Q: What is the target, and what do we start from?

A: The target is a PilT protein domain protein from Metallosphaera, possibly a single domain of it, and the binder is an antibody Fv. The structures and outcomes here are computed, so "better" reflects a predicted interface and never a measured affinity.

Q: The target sequence is: MRVLLDTSFVLPVLGVEVKGTESSLERLSSHEVFFSEISMLEALWVLKKMSKSGTRVDMKRVKEGLLSLSGFKRVKTPLRVFYLARLNQDRHRDMIDLTLYFTALSLNMKFLTLDKELERIDDKGVIIHDLPP

The starting Fv is: VH: QVQLQQSGAEVKKPGSSVKVSCKASGGSFRSGYTSWVRQAPGQGLEWMGGINTILGTANYAQKFQGRVTITADESTSTAYMELSSLRSEDTAVYYCAQRFNFLRYFLYWGKGTLVTVSS VL: SYVLTQPPSASGTPGQRVAISCSGSNSNDGDYPFHWYQQLPGAAPKLLIYSNKVRRSGVPDRFSGSNSGTSASLAISRLQSEDEADYYCAAYDDSSDAHVFGGGTKVTVL

The two are predicted to dock like this:
Amino acid sequence: MRVLLDTSFVLPVLGVEVKGTESSLERLSSHEVFFSEISMLEALWVLKKMSKSGTRVDMKRVKEGLLSLSGFKRVKTPLRVFYLARLNQDRHRDMIDLTLYFTALSLNMKFLTLDKELERIDDKGVIIHDLPP
Amino acid sequence: QVQLQQSGAEVKKPGSSVKVSCKASGGSFRSGYTSWVRQAPGQGLEWMGGINTILGTANYAQKFQGRVTITADESTSTAYMELSSLRSEDTAVYYCAQRFNFLRYFLYWGKGTLVTVSS
Amino acid sequence: SYVLTQPPSASGTPGQRVAISCSGSNSNDGDYPFHWYQQLPGAAPKLLIYSNKVRRSGVPDRFSGSNSGTSASLAISRLQSEDEADYYCAAYDDSSDAHVFGGGTKVTVL
């Protein structure tokens, strides 16, 4: 299966535990896994927030995670996706989620996310919440 | 599904070396960390070392430093463990085990390779 | 040198609950997560529980993990004959970049 990771599924690769991702992490090697630099930037903001709130960030795990991502495939978001995300911003509050969703749709991928609200706009059925065995 | 296929059983004389292979299929070898874990008859599991397939760098348990060499061939998705200066105490089943580099637990295990060291 | 200590054996009758302890040596850098492997007779180890209490997909819910401080426990409720195996706790020692296994616990179903 060709699958684009939402930021919630990138964060555990960087050593940040996210409840509900565990079974998918077990199954990554059985799929063609993609990630976006958009999720990388969002992950950096999450790490910054954690540090500001006094939550420990394990930079050794972050470094190892960044190296692990080089074994996955990086996507380039088509420019038209930014237009589609802007057109649909009234339908969902999170512009990053919209951009990643339309990236997956445009590149003929499934979109692995914990965001159930995004299902409202998923007419083509590209959203999944867990990787199959 | 990731599968780890190990080379066959070996009988070796003391003082010789053995090289065991572990070929991965059905997954991404490049994102992985492949370890070797041995088990002597009636004994527990003993971690020997492993290799990061992205960096190509190996690390070893202190007990085995100087005797064990772990390598990987990315083009064939195969890891190797070579143990030198064999003694009778090295008689064991040698498992390869694999995880993603960012994990700290093994997801996949080979079926093991029996190495018998005897005169 | 980080060390994990397990009892060498545990036993129970079918339907009972069996618990296996695992004690880590002291560390000033905090507590390492515990993982549990099952080794059936004649088989390779397989992962049961990781990160203290997360069951691997396909593992029955009668297997559970818990942790407190430097120690962990694997519990098997509703013990069945196929649970007769060796069980190993494991952790990763960040200071030495080494995987560590406990000595193993042989579970016997009477």

Where does it sit on the target?

A: On a mostly helical surface that includes V13, the stretch from E22 to S30, and the stretch from K60 to F72. Numbering is sequential along each chain. Binder residues carry VH or VL, and unlabelled residues are the target's.

Q: A colleague thinks VH L103M binds more poorly than the starting design. Is that so?

A: No, it is predicted to bind more strongly. The leucine in CDR-H3 has no lasting contact, whereas methionine rests against L25, probably because its longer, flexible side chain can reach that hydrophobic residue. VH F102 also gains contact with L28 and a backbone hydrogen bond to S68, while VH R104 stops packing against R61. This variant becomes the working design.

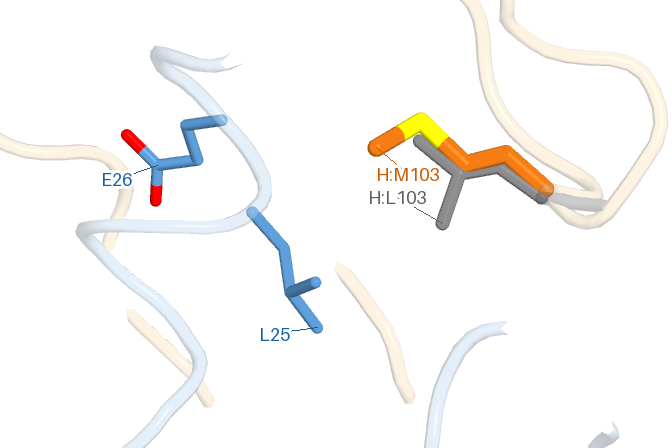
VH L103M near L25 and E26, with the old side chain gray, the new one orange and target residues blue. These views use one predicted model apiece and draw its polar contacts as dashes; the text follows the consensus of the predictions, so the two can differ.

Q: Does VH S28T+Y33A strengthen binding?

A: No, predicted binding stays about the same. In CDR-H1, VH position 28 bonds to S29 backbone to backbone, which threonine does as well as serine. Neither residue at VH position 33 holds on to the target. VH S31 gains a hydrogen bond to the S68 backbone, without evident benefit. Neither substitution is kept.

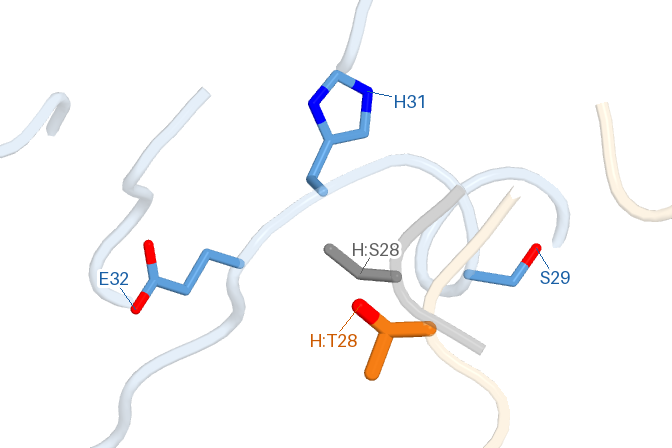
VH S28T with S29, H31 and E32.

Q: Evaluate VH S28D+N101H: better, worse or equivalent?

A: A much worse binder, by prediction. Aspartate loses the backbone bond to S29. In CDR-H3, the asparagine only grazes E64 and S68, while histidine presses against both and bonds to the E64 backbone. The new charge or the bulkier ring could be responsible, but their effects cannot be separated. The pair is dropped.

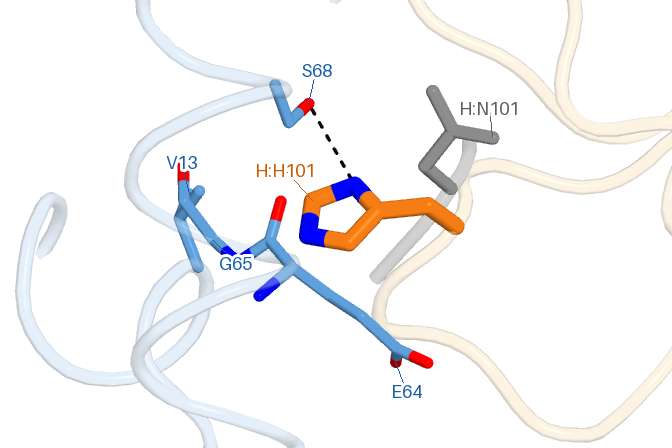
VH N101H with V13, E64, G65 and S68.

Q: Is my colleague right that VH L107Y binds more poorly than the working design?

A: Yes, the predicted loss is large. This CDR-H3 leucine lies against E26, and tyrosine keeps that contact and adds a hydrogen bond. VH N101 gains a backbone bond to S68, and VH F102 leaves L28. These contacts do not explain such a drop, though the ring may fit poorly. Leucine stays.

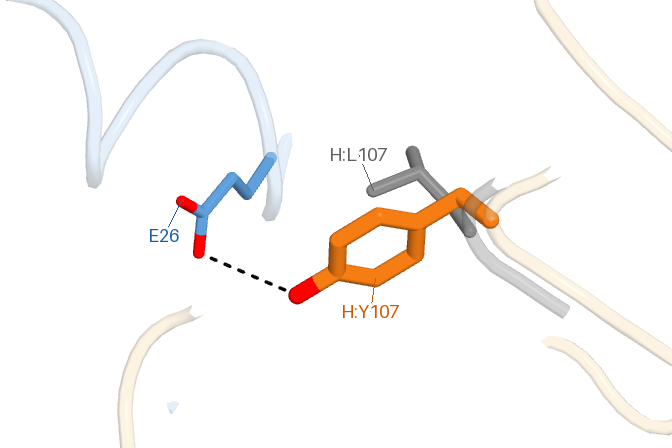
VH L107Y beside E26.

Q: Does VH F102D strengthen binding?

A: No, binding is expected to be far weaker. This CDR-H3 phenylalanine nestles against V13, L28 and S68, with its backbone bonded to R61 and S68. With aspartate, the Fv has no reliable predicted placement. Putting a charge into a largely hydrophobic spot is probably costly, and the variant is discarded.

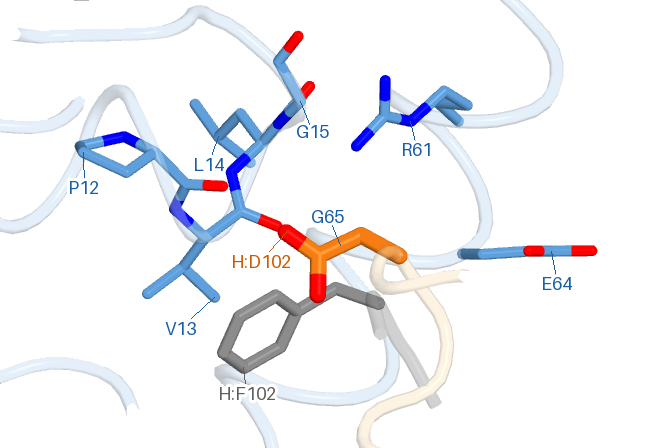
VH F102D with nearby residues including V13, R61, E64 and G65.

Q: How does VH F100N rate: better, worse or equivalent?

A: Much worse in the prediction. This CDR-H3 ring covers L28, S29 and F72, whereas asparagine only brushes L25, L28 and S29. A small polar side chain presumably cannot replace that broad nonpolar contact. Phenylalanine stays.

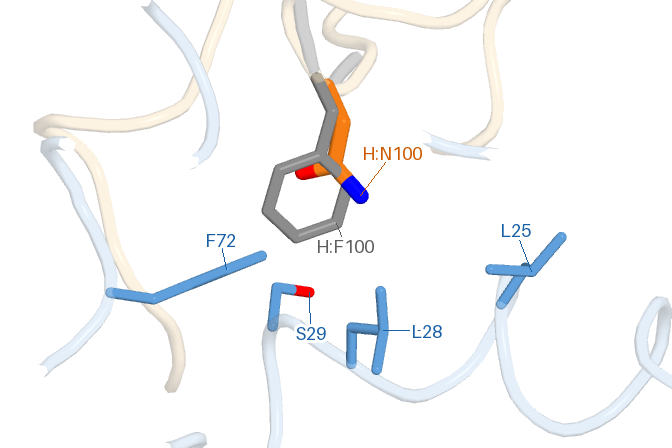
VH F100N with L25, L28, S29 and F72.

Q: My colleague expects VH I54Y+F102Y to bind more poorly. Does it?

A: Yes, predicted binding falls sharply. In CDR-H2, tyrosine lies against L67 and S70, which isoleucine hardly reaches. At VH position 102, tyrosine keeps V13 and S68 but loses L28 and the backbone bond to S68. Its hydroxyl may be unwelcome there, although either substitution could cause the loss. Both are dropped.

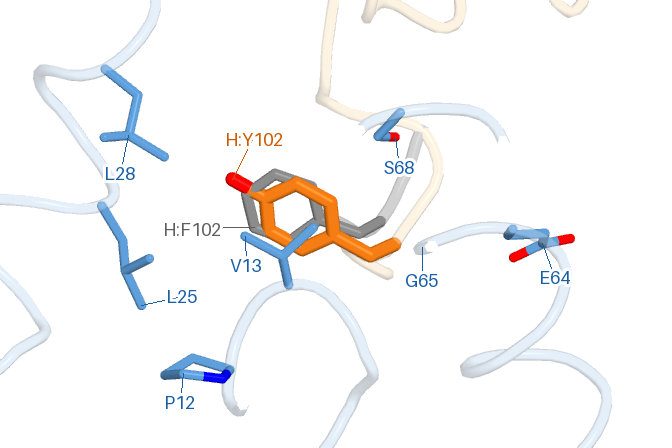
VH F102Y with surrounding residues including V13, L28 and S68.

Q: Does VH L107I strengthen binding?

A: No, it is predicted to weaken it. Isoleucine scarcely meets E26, where leucine packs against it. Since tyrosine also fares badly, this position seems sensitive to shape, and hydrophobicity alone is not enough. Leucine remains.

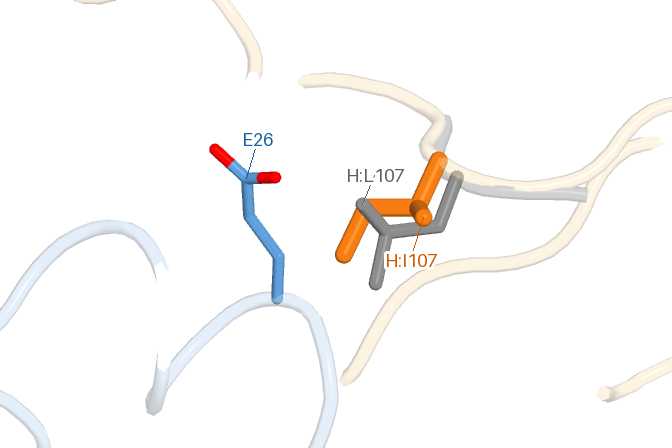
VH L107I beside E26.

Q: Evaluate VH T34V: better, worse or equivalent?

A: Equivalent, as modelled. Neither side chain at this CDR-H1 position makes a steady target contact, and the two are similar in shape. VH S31 gains contact with F72, while VH F102 loses L28. The working design is unchanged.

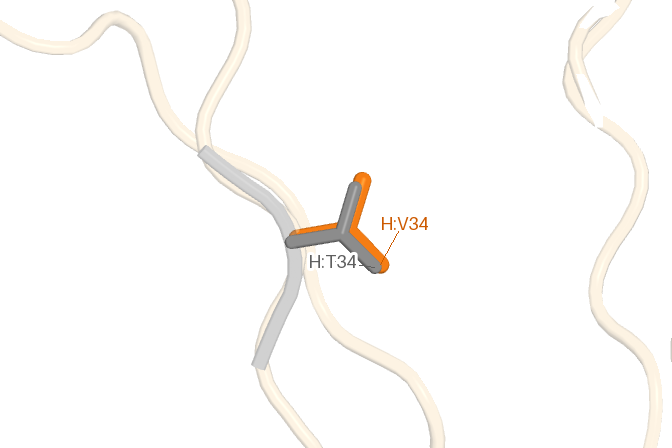
VH T34V, with no target residue close enough to be drawn.

Q: Does VH N101V bind more poorly, as my colleague suspects?

A: No, predicted binding is stronger. Valine settles against E64, which asparagine only skims. VH R104 regains its packing against R61, though VH F102 loses L28 and its backbone bond to R61. Histidine also reaches E64 in a variant that fares badly, so contact alone is no guarantee; valine's compact, nonpolar shape may be what suits this spot. It joins the working design.

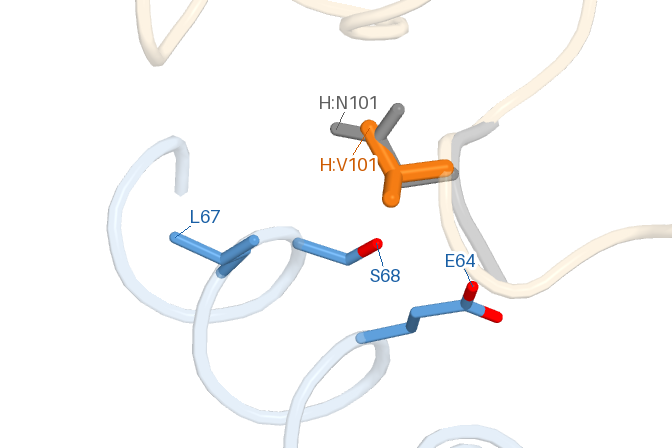
VH N101V with E64, L67 and S68.

Q: Does VL V54I strengthen binding?

A: No, computed binding is about the same. Both residues lean on E22 from CDR-L2, and the extra carbon appears to add nothing useful. Valine stays.

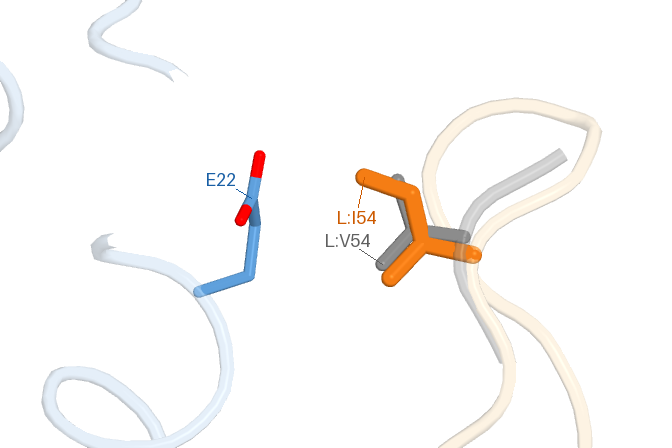
VL V54I beside E22.

Q: Is VH N52I+I54A better, worse or equivalent?

A: A better binder, by prediction. In CDR-H2, VH position 52 only grazes L67 before and after, and alanine at VH position 54 gives up the packing that isoleucine now has against L67. The gains come in CDR-H1, where VH G27, VH S28 and VH S31 form hydrogen bonds to the backbones of S29, G71 and S68, respectively. VH Y108 loses its bond to the E26 backbone. The pair may let CDR-H1 sit closer, though neither substitution can be credited alone. Both are carried forward.

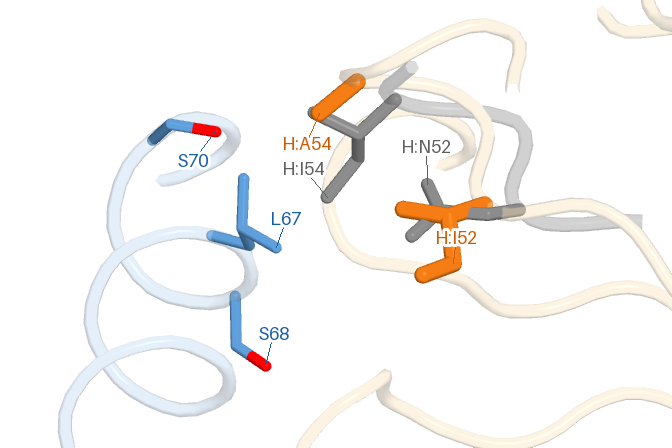
VH N52I+I54A with L67, S68 and S70.

Q: My colleague thinks VH S28T on its own binds more poorly than this working design. Is that true?

A: No, predicted binding is comparable. Threonine trades serine's hydrogen bond to the G71 backbone for packing against G71. VH L107 regains contact with E26, and VL Y50 bonds to the E22 backbone. Either small hydroxyl-bearing residue seems acceptable, and serine is retained.

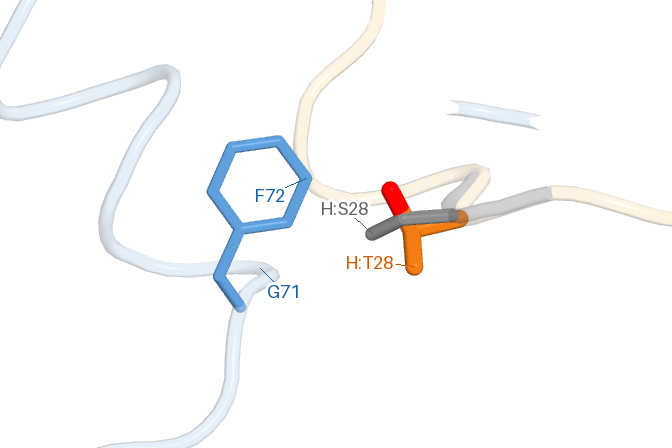
VH S28T with G71 and F72.

Q: Does VH F102Q strengthen binding?

A: No, the prediction is far weaker binding. Glutamine still touches V13, reaches E64 and G65, and hydrogen bonds to S68 and, through its backbone, R61. Some contacts appear elsewhere, but VH R104 no longer packs against R61, and VL D94 loses its salt bridge and backbone bond to K60. As with aspartate, polar contacts seem a poor replacement for the nonpolar ring. Phenylalanine stays.

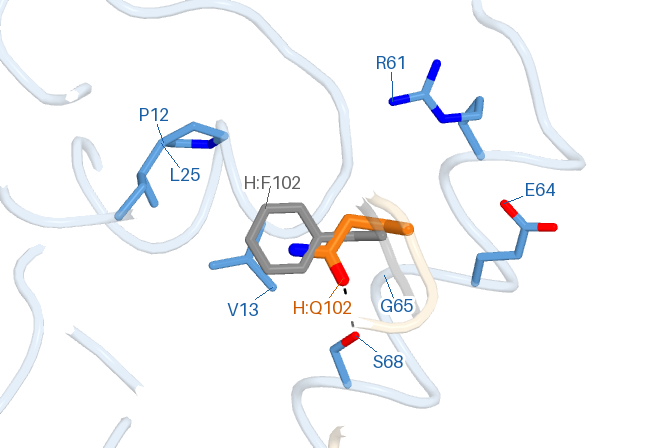
VH F102Q with nearby residues including V13, E64, G65 and S68.

Q: Which design is best overall?

A: The one carrying VH N52I+I54A+N101V+L103M. It is predicted to bind far better than the start, with a confidently modelled interface.

Its sequence is: VH: QVQLQQSGAEVKKPGSSVKVSCKASGGSFRSGYTSWVRQAPGQGLEWMGGIITALGTANYAQKFQGRVTITADESTSTAYMELSSLRSEDTAVYYCAQRFVFMRYFLYWGKGTLVTVSS VL: SYVLTQPPSASGTPGQRVAISCSGSNSNDGDYPFHWYQQLPGAAPKLLIYSNKVRRSGVPDRFSGSNSGTSASLAISRLQSEDEADYYCAAYDDSSDAHVFGGGTKVTVL

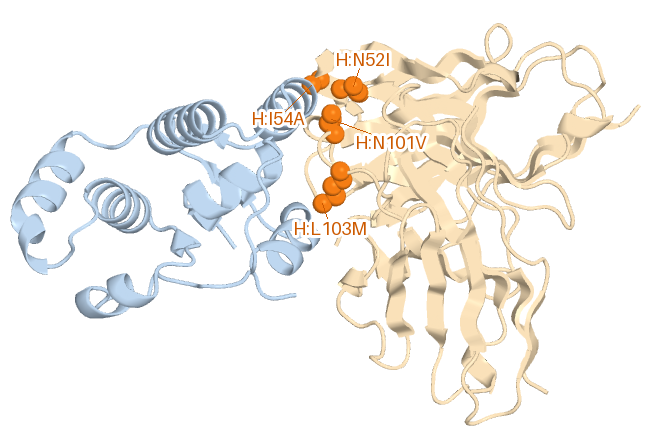
The final complex, with the target pale blue, the binder pale orange and side chains that differ from the start as orange spheres.

Q: What does this target want from a binder?

A: The predictions favor a hydrophobic CDR-H3, with VH F100 over L28, S29 and F72, and VH F102 against V13 and S68. They also favor compact valine at VH position 101, methionine at VH 103 and leucine at VH 107. In CDR-H2, isoleucine at VH 52 and alanine at VH 54 are favored as a pair, accompanied by CDR-H1 hydrogen bonds to the target backbone.

Polar contacts surround this core, though they are not tested by substitution: VH R104 pairs with E64, VL D94 and VL D97 with K60, and VL Y50 and VL S57 with E26.

The predictions argue against polar or charged replacements for either phenylalanine, and against tyrosine or isoleucine at VH 107, even where the change adds a hydrogen bond.